# Editing a nanobody against a Psychrosphaera DUF1801 protein

The target was a DUF1801 domain-containing protein from an unclassified Psychrosphaera, possibly a single domain of it. Its site was mostly helical, mixing exposed hydrophobic side chains with charged ones beside an acidic loop.

Target sequence: MQYDVNTPEHYVAALEDDWRKEKLLLLQQKILEMAPETELSINYKMLCFKINDIVMCHLNAQKNTVSLYVGNISKVDPTGQLLKGYNLGKGCIRLSKTKSITNENFTSFLTKMVTMGRSGIDLSC

Starting nanobody: EVQLVESGGGLVQAGESLRLSCAASGSSSPPLQQGWYRQPPGKQREGVAAIYTYGFKVYAESVKGRFAISKANAKNTVYLQMNSLRPEDTAVYYCKVWVSGKHYWGQGTQVTVSS

In silico complex, binder last:
């Protein structure tokens, strides 16, 4: 049996079965439902989502957050209205245990990110 | 309330096969994770295999190539096919389901592999 030890399956299996793993799995599921053609891999020790050979985002579970890295959030949410109230860093959205990933604005952000990735729009800075 | 019923355990000789089944009832939501754990005599419970909602499968190194996890969604059942069994596979095997933010465990089924 030859597994790539640096695979999405092994990344997920290494996480503790807590709220971070749950939120990460739900985010992964939402993205894959929007774009089933998305390829998953590991890059920078994070889940990496690609469409048409273009990196769309990365997803990582950290000590106190689940972080979604988009590169250039302003291309997806130029007014900042979709992510109002979210904890943002350079190219990332830091999600705490209680921060919703199912509300209308966040879902619209994800939909727009996926649509732009599907259309070949480069989301990097 | 999710209820899990395990079956398929028993006593076998080394090199033989067993298939464990875990039927789930009481949930309307698809599970995020379904899997099998085992507790060898005198040792801590350890993960054996898991299948995730989008089809990823993960195995402990000690069982790779010998065990296969699968699911039948129409029957809400997860299976563990255990081939080439060894005495060190002797354990109580537990089904685990993670659904709607909760972890559910089966009662356990004994697997005993004699040399």
């Amino acid at each position: 049996m030859q597994y790539d030890v640096n695979t999405p399956e092994h990344y997920v299996a290494a996480l503790e079965d807590d709220w971070r793993k749950e939120k990460l799995l739900l985010l992964q599921q939402k993205i894959l439902e929007m774009a089933p053609e998305t390829e998953l891999s590991i890059n920078y020790k994070m889940l990496c989502f690609k469409i048409n050979d273009i990196v769309m985002c990365h997803l990582n579970a950290q000590k106190n957050t689940v972080s979604l890295y988009v590169g250039n959030i302003s291309k997806v949410d130029p007014t900042g209205q979709l992510l109002k109230g979210y904890n943002l860093g350079k190219g990332c959205i830091r999600l705490s245990k209680t921060k919703s990933i199912t509300n209308e604005n966040f879902t619209s952000f994800l939909t727009k990110m996926v649509t732009m990735g599907r259309s070949g729009i480069d989301l990097s800075c | 309330e999710v209820q899990l019923v395990e079956s398929g355990g028993g006593l076998v000789q080394a090199g033989e096969s067993l298939r464990l089944s875990c039927a789930a009832s009481g949930s309307s939501s698809p599970p995020l994770q379904q899997g099998w754990y085992r507790q060898p005599p005198g040792k801590q419970r350890e993960g054996v295999a898991a299948i995730y909602t989008y089809g990823f499968k993960v195995y402990a190194e000690s069982v790779k190539g010998r065990f296969a996890i699968s699911k039948a969604n129409a029957k809400n059942t997860v299976y563990l096919q255990m081939n080439s069994l060894r005495p060190e596979d002797t354990a109580v095997y537990y089904c685990k389901v993670w659904v709607s933010g909760k972890h559910y465990w089966g009662q356990g089924t004994q697997v005993t592999v004699s040399s």

Numbering runs sequentially along each chain, without an antibody scheme. All structures here were modeled, so every binding effect is a prediction, not a measurement. Edits always refer to the nanobody, and each variant was compared with the baseline, the best design up to that point.

## 1. Trp98 to Phe

Trp98, in CDR3, rested against target Asp17, Asp18, Lys21 and Glu22. Replacing it with Phe was predicted to be damaging. No reliable binding pose emerged, perhaps because the smaller ring covered this patch less well in these surroundings.

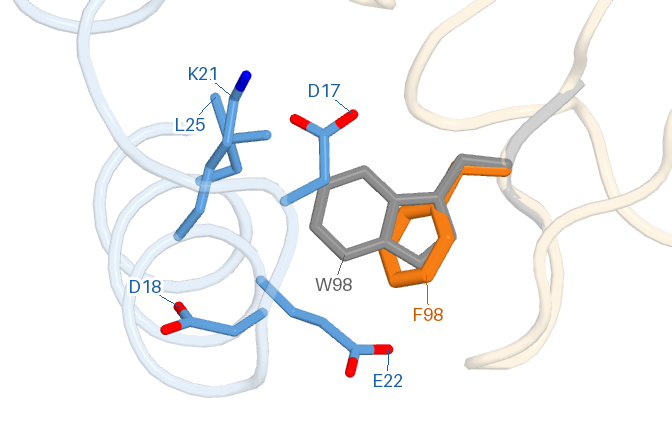
Trp98 to Phe overlaid on the baseline pose near target Asp17, Lys21 and Glu22, with the old side chain gray, the new one orange and target residues blue. Here and below, any dashes link polar atoms that lie close in one sampled model; some don't hold up in repeat predictions, and the text doesn't count them.

## 2. Gln33 to Arg, Phe56 to Arg

Gln33, in CDR1, grazed target Asp17 and Lys21, while Phe56, in CDR2, lay on target Pro8, Glu9 and Leu40. Computed binding went down with the arginines. The pose was uncertain, but Arg33 may have repelled Lys21, and Arg56 put charge on a partly nonpolar patch.

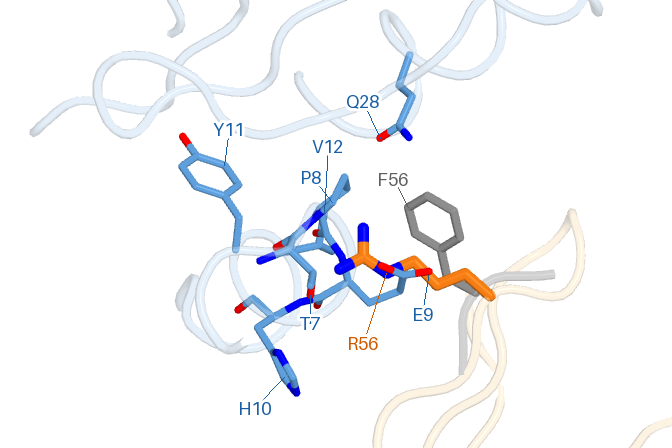
Phe56 to Arg overlaid near target Pro8, Glu9 and Val12.

## 3. Phe56 to Met, Tyr59 to Met

Phe56 covered target Pro8, Glu9 and Leu40, whereas Tyr59, also in CDR2, only brushed target Tyr3. The pair was predicted to be advantageous and became the baseline. Met56 kept Pro8 and Glu9 and exchanged Leu40 for Val12, while Met59 made no lasting contact. Flexible methionine may have fitted the helix better, though the edits were not separated.

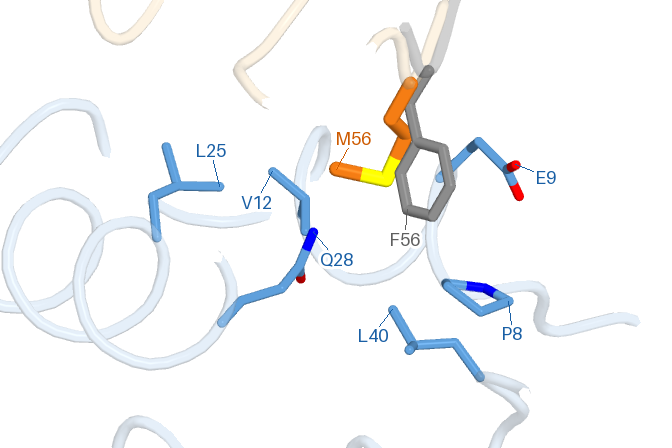
Phe56 to Met beside target Pro8, Glu9, Val12 and Leu40.

## 4. Thr53 to Val, Trp98 to Phe

Thr53, in CDR2, touched target Gln29, and Trp98 lay across Asp17, Asp18, Lys21 and Glu22 of the target. The calculation strongly disfavored this variant. It gave no dependable pose, so contacts could not explain the loss.

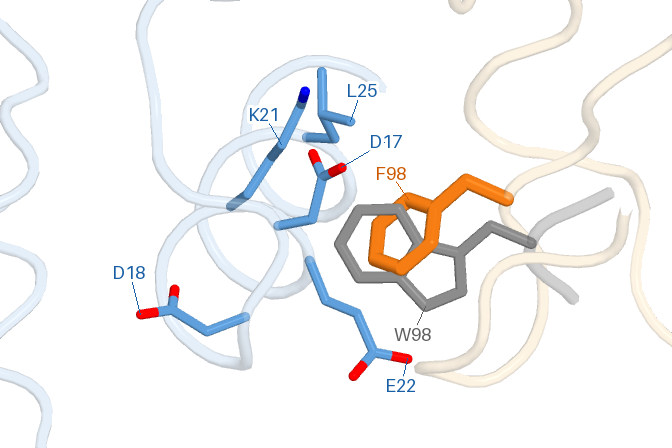
Trp98 to Phe among target Asp17, Lys21, Glu22 and Leu25.

## 5. Leu32 to Gln, Tyr52 to Arg, Tyr54 to Phe

The nanobody's Leu32, in CDR1, met target Glu22, Leu25 and Leu26. In CDR2, Tyr52 met target Val12 and Leu25, and Tyr54 met the target's own Leu32. Predicted binding was much weaker, with no settled pose. Polar Gln and charged Arg probably suited this hydrophobic surface poorly.

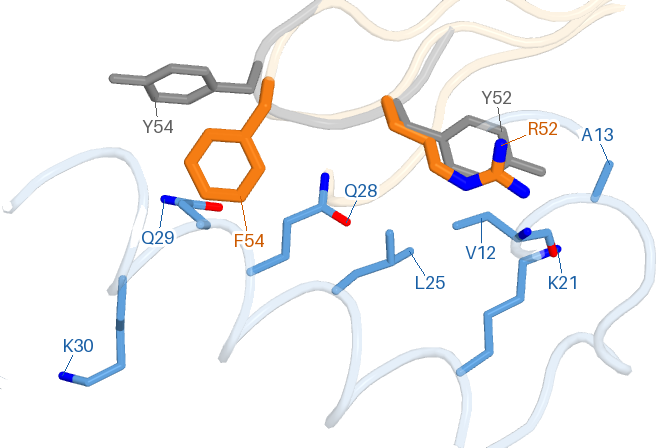
Tyr52 to Arg and Tyr54 to Phe overlaid near target Val12, Leu25 and Gln28.

## 6. Tyr52 to Arg, Thr53 to Leu

Tyr52 sat against target Val12 and Leu25, and Thr53 against target Gln29. These edits were expected to hurt considerably. The model could not place the nanobody reliably; burying arginine's charge or crowding position 53 could have been responsible.

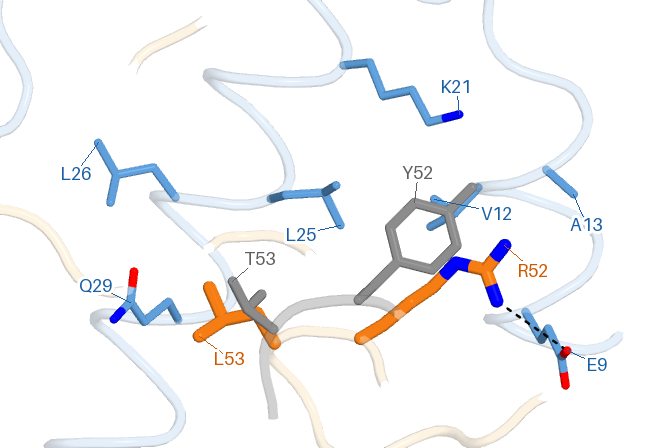
Tyr52 to Arg and Thr53 to Leu near target Val12, Leu25 and Gln29.

## 7. Thr53 to Val, Trp98 to Phe, His103 to Ser

Thr53 touched target Gln29, and Trp98 spanned target Asp17, Asp18, Lys21 and Glu22. His103, in CDR3, leaned on Asp17 and hydrogen-bonded to its backbone. Computed binding went up sharply, and all three edits entered the baseline.

Val53 kept Gln29, Phe98 traded Asp18 for hydrophobic target Leu25, and Ser103 hydrogen-bonded to Asp17. Elsewhere, nanobody Gln33 gained a hydrogen bond to Lys21, nanobody Lys96 came close to that same positive charge, and Met56 lost target Val12.

Only Ser103 distinguished this design from variant 4, so it was decisive alongside Val53 and Phe98. Its small size may have let CDR3 settle with the phenyl ring on Leu25.

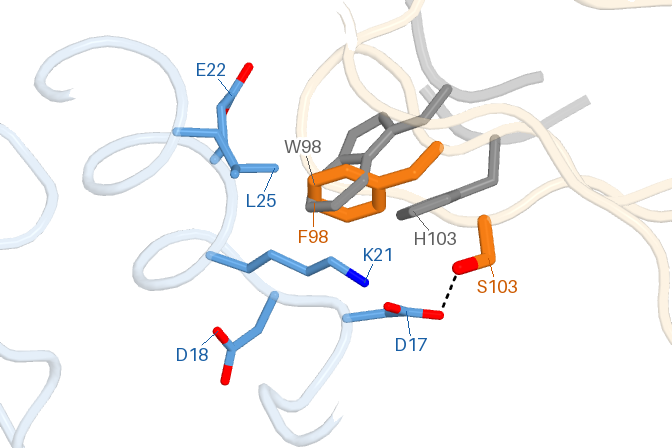
Trp98 to Phe and His103 to Ser beside target Asp17, Lys21 and Leu25.

## 8. Phe98 to Leu, Ser103 to Gly

Phe98 covered target Asp17, Lys21, Glu22 and Leu25, and Ser103 bonded to Asp17. The change was predicted to be severely damaging. No trustworthy pose remained, plausibly because both the flat ring and the hydrogen-bonding hydroxyl were gone.

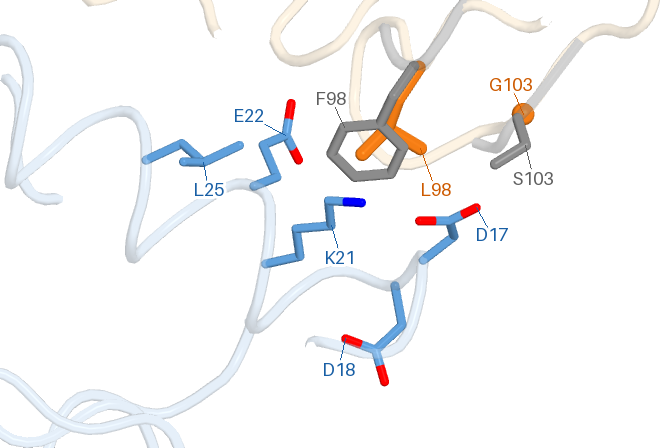
Phe98 to Leu and Ser103 to Gly overlaid near target Asp17, Lys21 and Leu25.

## 9. Tyr52 to Lys, Val53 to Ile, Tyr54 to Trp

Tyr52 contacted target Val12 and Leu25, and Val53 target Gln29. Tyr54 now lay along target Leu25, Gln28, Gln29 and Leu32, hydrogen-bonding to Gln28. This set was heavily disfavored by the calculation, and its pose was unresolved. Charge at 52 was again a suspect, as was the extra bulk beside it.

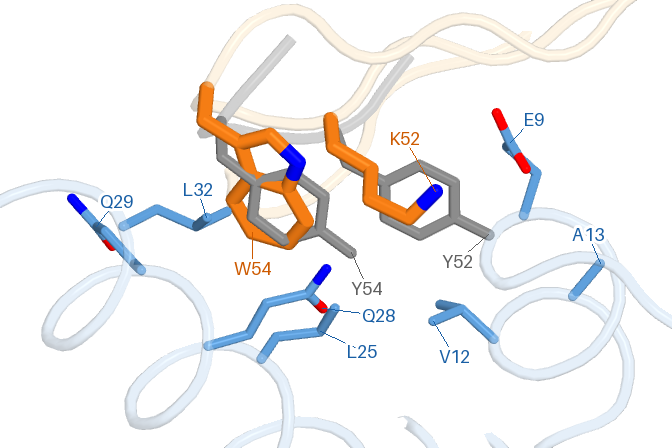
Tyr52 to Lys and Tyr54 to Trp near target Val12, Leu25 and Gln28.

## 10. Tyr54 to Thr, Lys96 to Arg

Tyr54 ran along the target helix from Leu25 to Leu32. Lys96, in CDR3, formed a salt bridge with target Asp17 near Lys21. Computed binding dropped steeply, leaving no credible pose. Threonine probably lacked tyrosine's reach, and arginine, though still positive, may have altered the bridge's geometry.

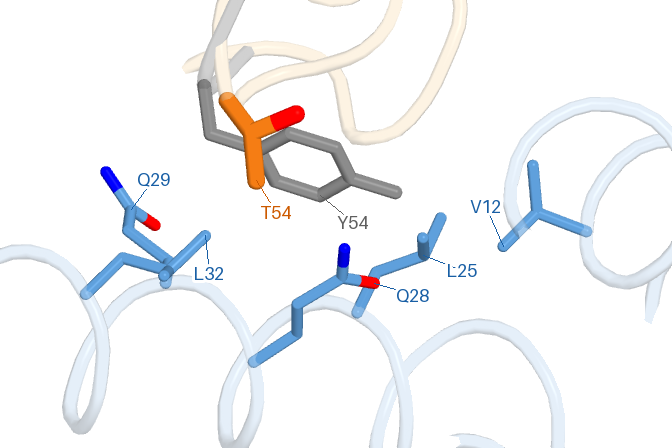
Tyr54 to Thr overlaid near target Leu25, Gln28, Gln29 and Leu32.

## 11. Phe98 to Ala, Ser103 to Thr

Phe98 extended from target Asp17 to Leu25, with Ser103 bonded to Asp17. The pair was expected to hurt badly, and the pose was indeterminate. Threonine retained a hydroxyl, so the space left by alanine seemed the likelier cause.

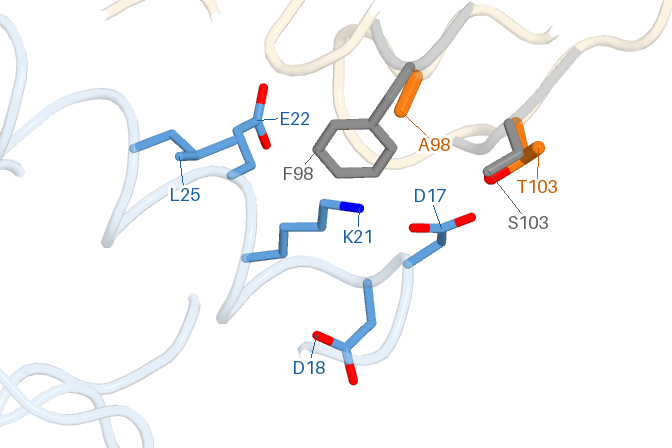
Phe98 to Ala and Ser103 to Thr overlaid near target Asp17, Lys21 and Leu25.

## 12. Tyr54 to Pro, Ser103 to Trp

Tyr54 hydrogen-bonded to target Gln28 as it lay on that helix, and Ser103 to target Asp17. Predicted binding was far weaker, without a convincing pose. Proline could have distorted CDR2, and tryptophan could have crowded the acidic loop.

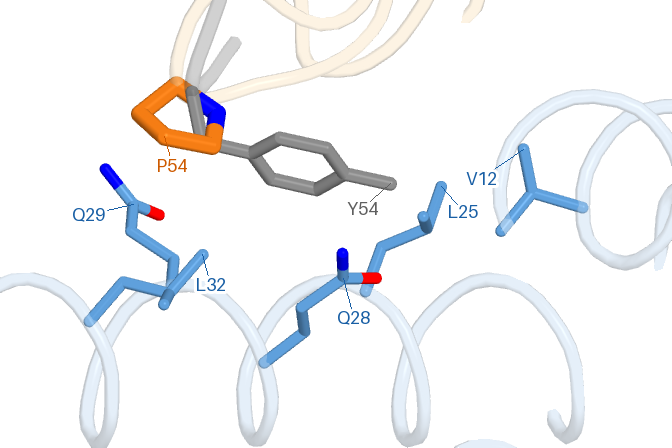
Tyr54 to Pro overlaid near target Leu25, Gln28 and Leu32.

## 13. Val53 to Thr, Met59 to Tyr, Phe98 to Trp

Val53 touched target Gln29, Met59 had no persistent partner, and Phe98 reached target Leu25. Restoring the starting residues was predicted to be highly damaging and gave no reliable pose. Ser103 was still present, so its benefit apparently depended on at least one of the replaced residues.

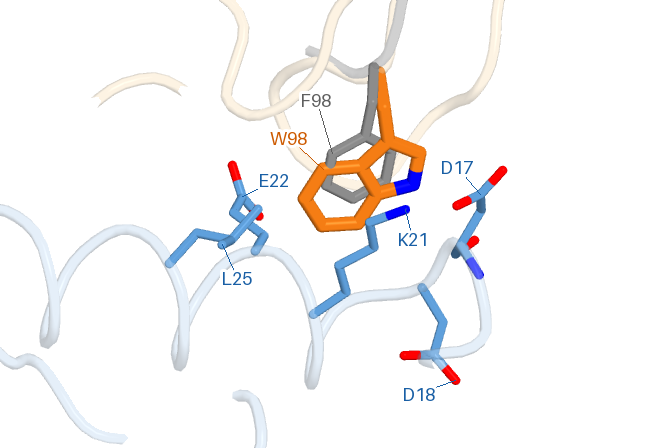
Phe98 to Trp overlaid near target Asp17, Lys21, Glu22 and Leu25.

## 14. Met56 to Asn

Met56 rested on target Pro8 and Glu9. With Asn there, computed binding went down substantially. Asn56 touched and hydrogen-bonded to Glu9 but lost Pro8, and nanobody Val58 lost target Ala13. An exposed hydrogen bond competes with water and probably could not repay the lost nonpolar contact.

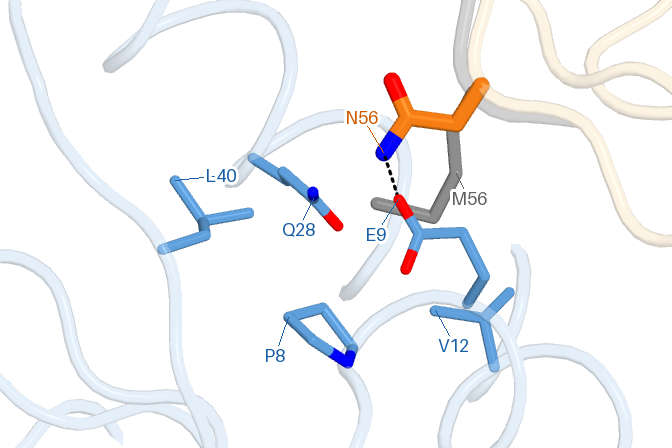
Met56 to Asn beside target Pro8 and Glu9.

## 15. Gln33 to Glu

Gln33 hydrogen-bonded to target Lys21. The switch to Glu was favored by the calculation and was carried into the baseline. Glu33 formed a salt bridge with Lys21, an attraction that apparently outweighed the nearby negative charge of target Asp17.

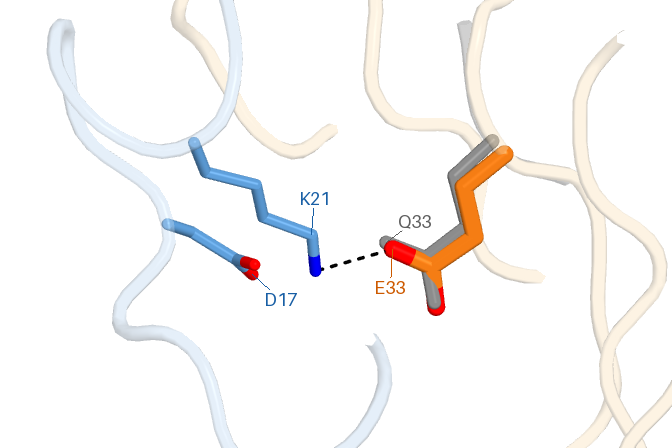
Gln33 to Glu with target Asp17 and Lys21.

## 16. Leu32 to Gln, Phe98 to Leu, Ser103 to Ile

Nanobody Leu32 and Phe98 both contacted target Glu22 and Leu25, while Ser103 bonded to target Asp17. These edits were expected to hurt greatly. No firm pose was found; thinner hydrophobic cover on Leu25 and the missing hydroxyl could each have contributed.

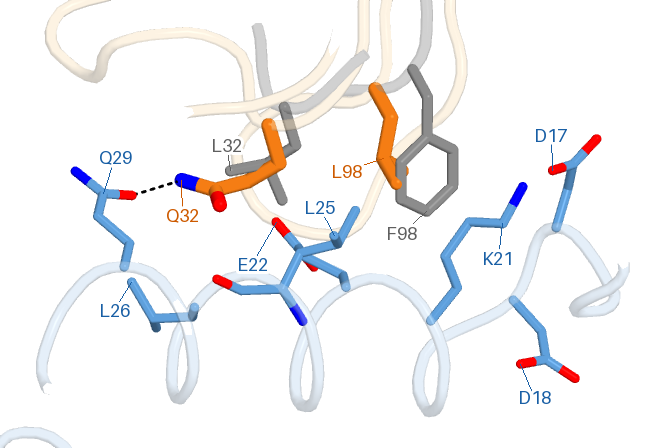
Leu32 to Gln and Phe98 to Leu near target Glu22, Leu25 and Leu26.

## 17. Lys57 to Ile

Lys57, in CDR2, only skimmed target Glu9. Isoleucine was predicted to be tolerated, with essentially no change, and the baseline kept Lys. Ile57 was equally peripheral, suggesting that this side chain contributed little.

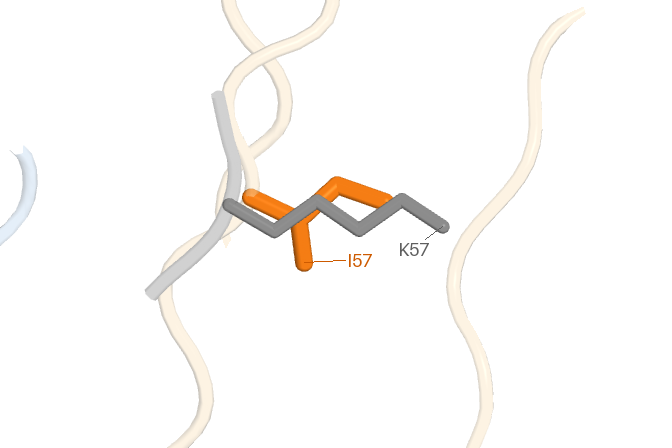
Lys57 to Ile, with no target residue near enough to draw.

## The resulting design

Variant 15 was the best overall, carrying Glu33, Val53, Met56, Met59, Phe98 and Ser103. Its interface was modeled with confidence, and its predicted binding was much stronger than the starting design's.

Final nanobody: EVQLVESGGGLVQAGESLRLSCAASGSSSPPLEQGWYRQPPGKQREGVAAIYVYGMKVMAESVKGRFAISKANAKNTVYLQMNSLRPEDTAVYYCKVFVSGKSYWGQGTQVTVSS

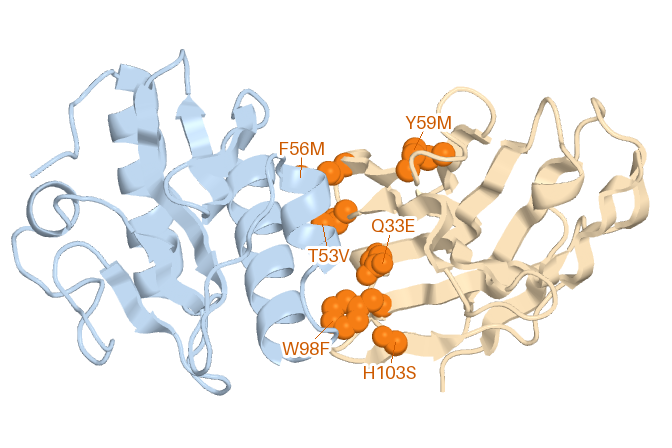
The final complex, with the target pale blue, the nanobody pale orange and changed side chains as orange spheres.

## What this target wants

The predictions favored hydrophobic cover around target Leu25, supplied by nanobody Leu32, Tyr52 and Phe98. Along the same helix, Val53 met target Gln29 and Tyr54 met target Leu32, while Met56 gave nonpolar contact with target Pro8 and Glu9. Most of these positions were edited in groups, so their individual weights remained uncertain.

At the charged end of the site, the models favored acidic Glu33 opposite target Lys21 and a small hydrogen-bonding Ser103 at target Asp17. Lys96 also bridged to Asp17, and the Gly101 backbone bonded to target Glu22. Phe98 was favored only in company with Val53 and Ser103.

The calculations argued against Asn at 56 and, in combined edits, against positive charge at 33, 52 or 56, Gln at 32, nonaromatic residues at 54 or 98, and replacing Ser103.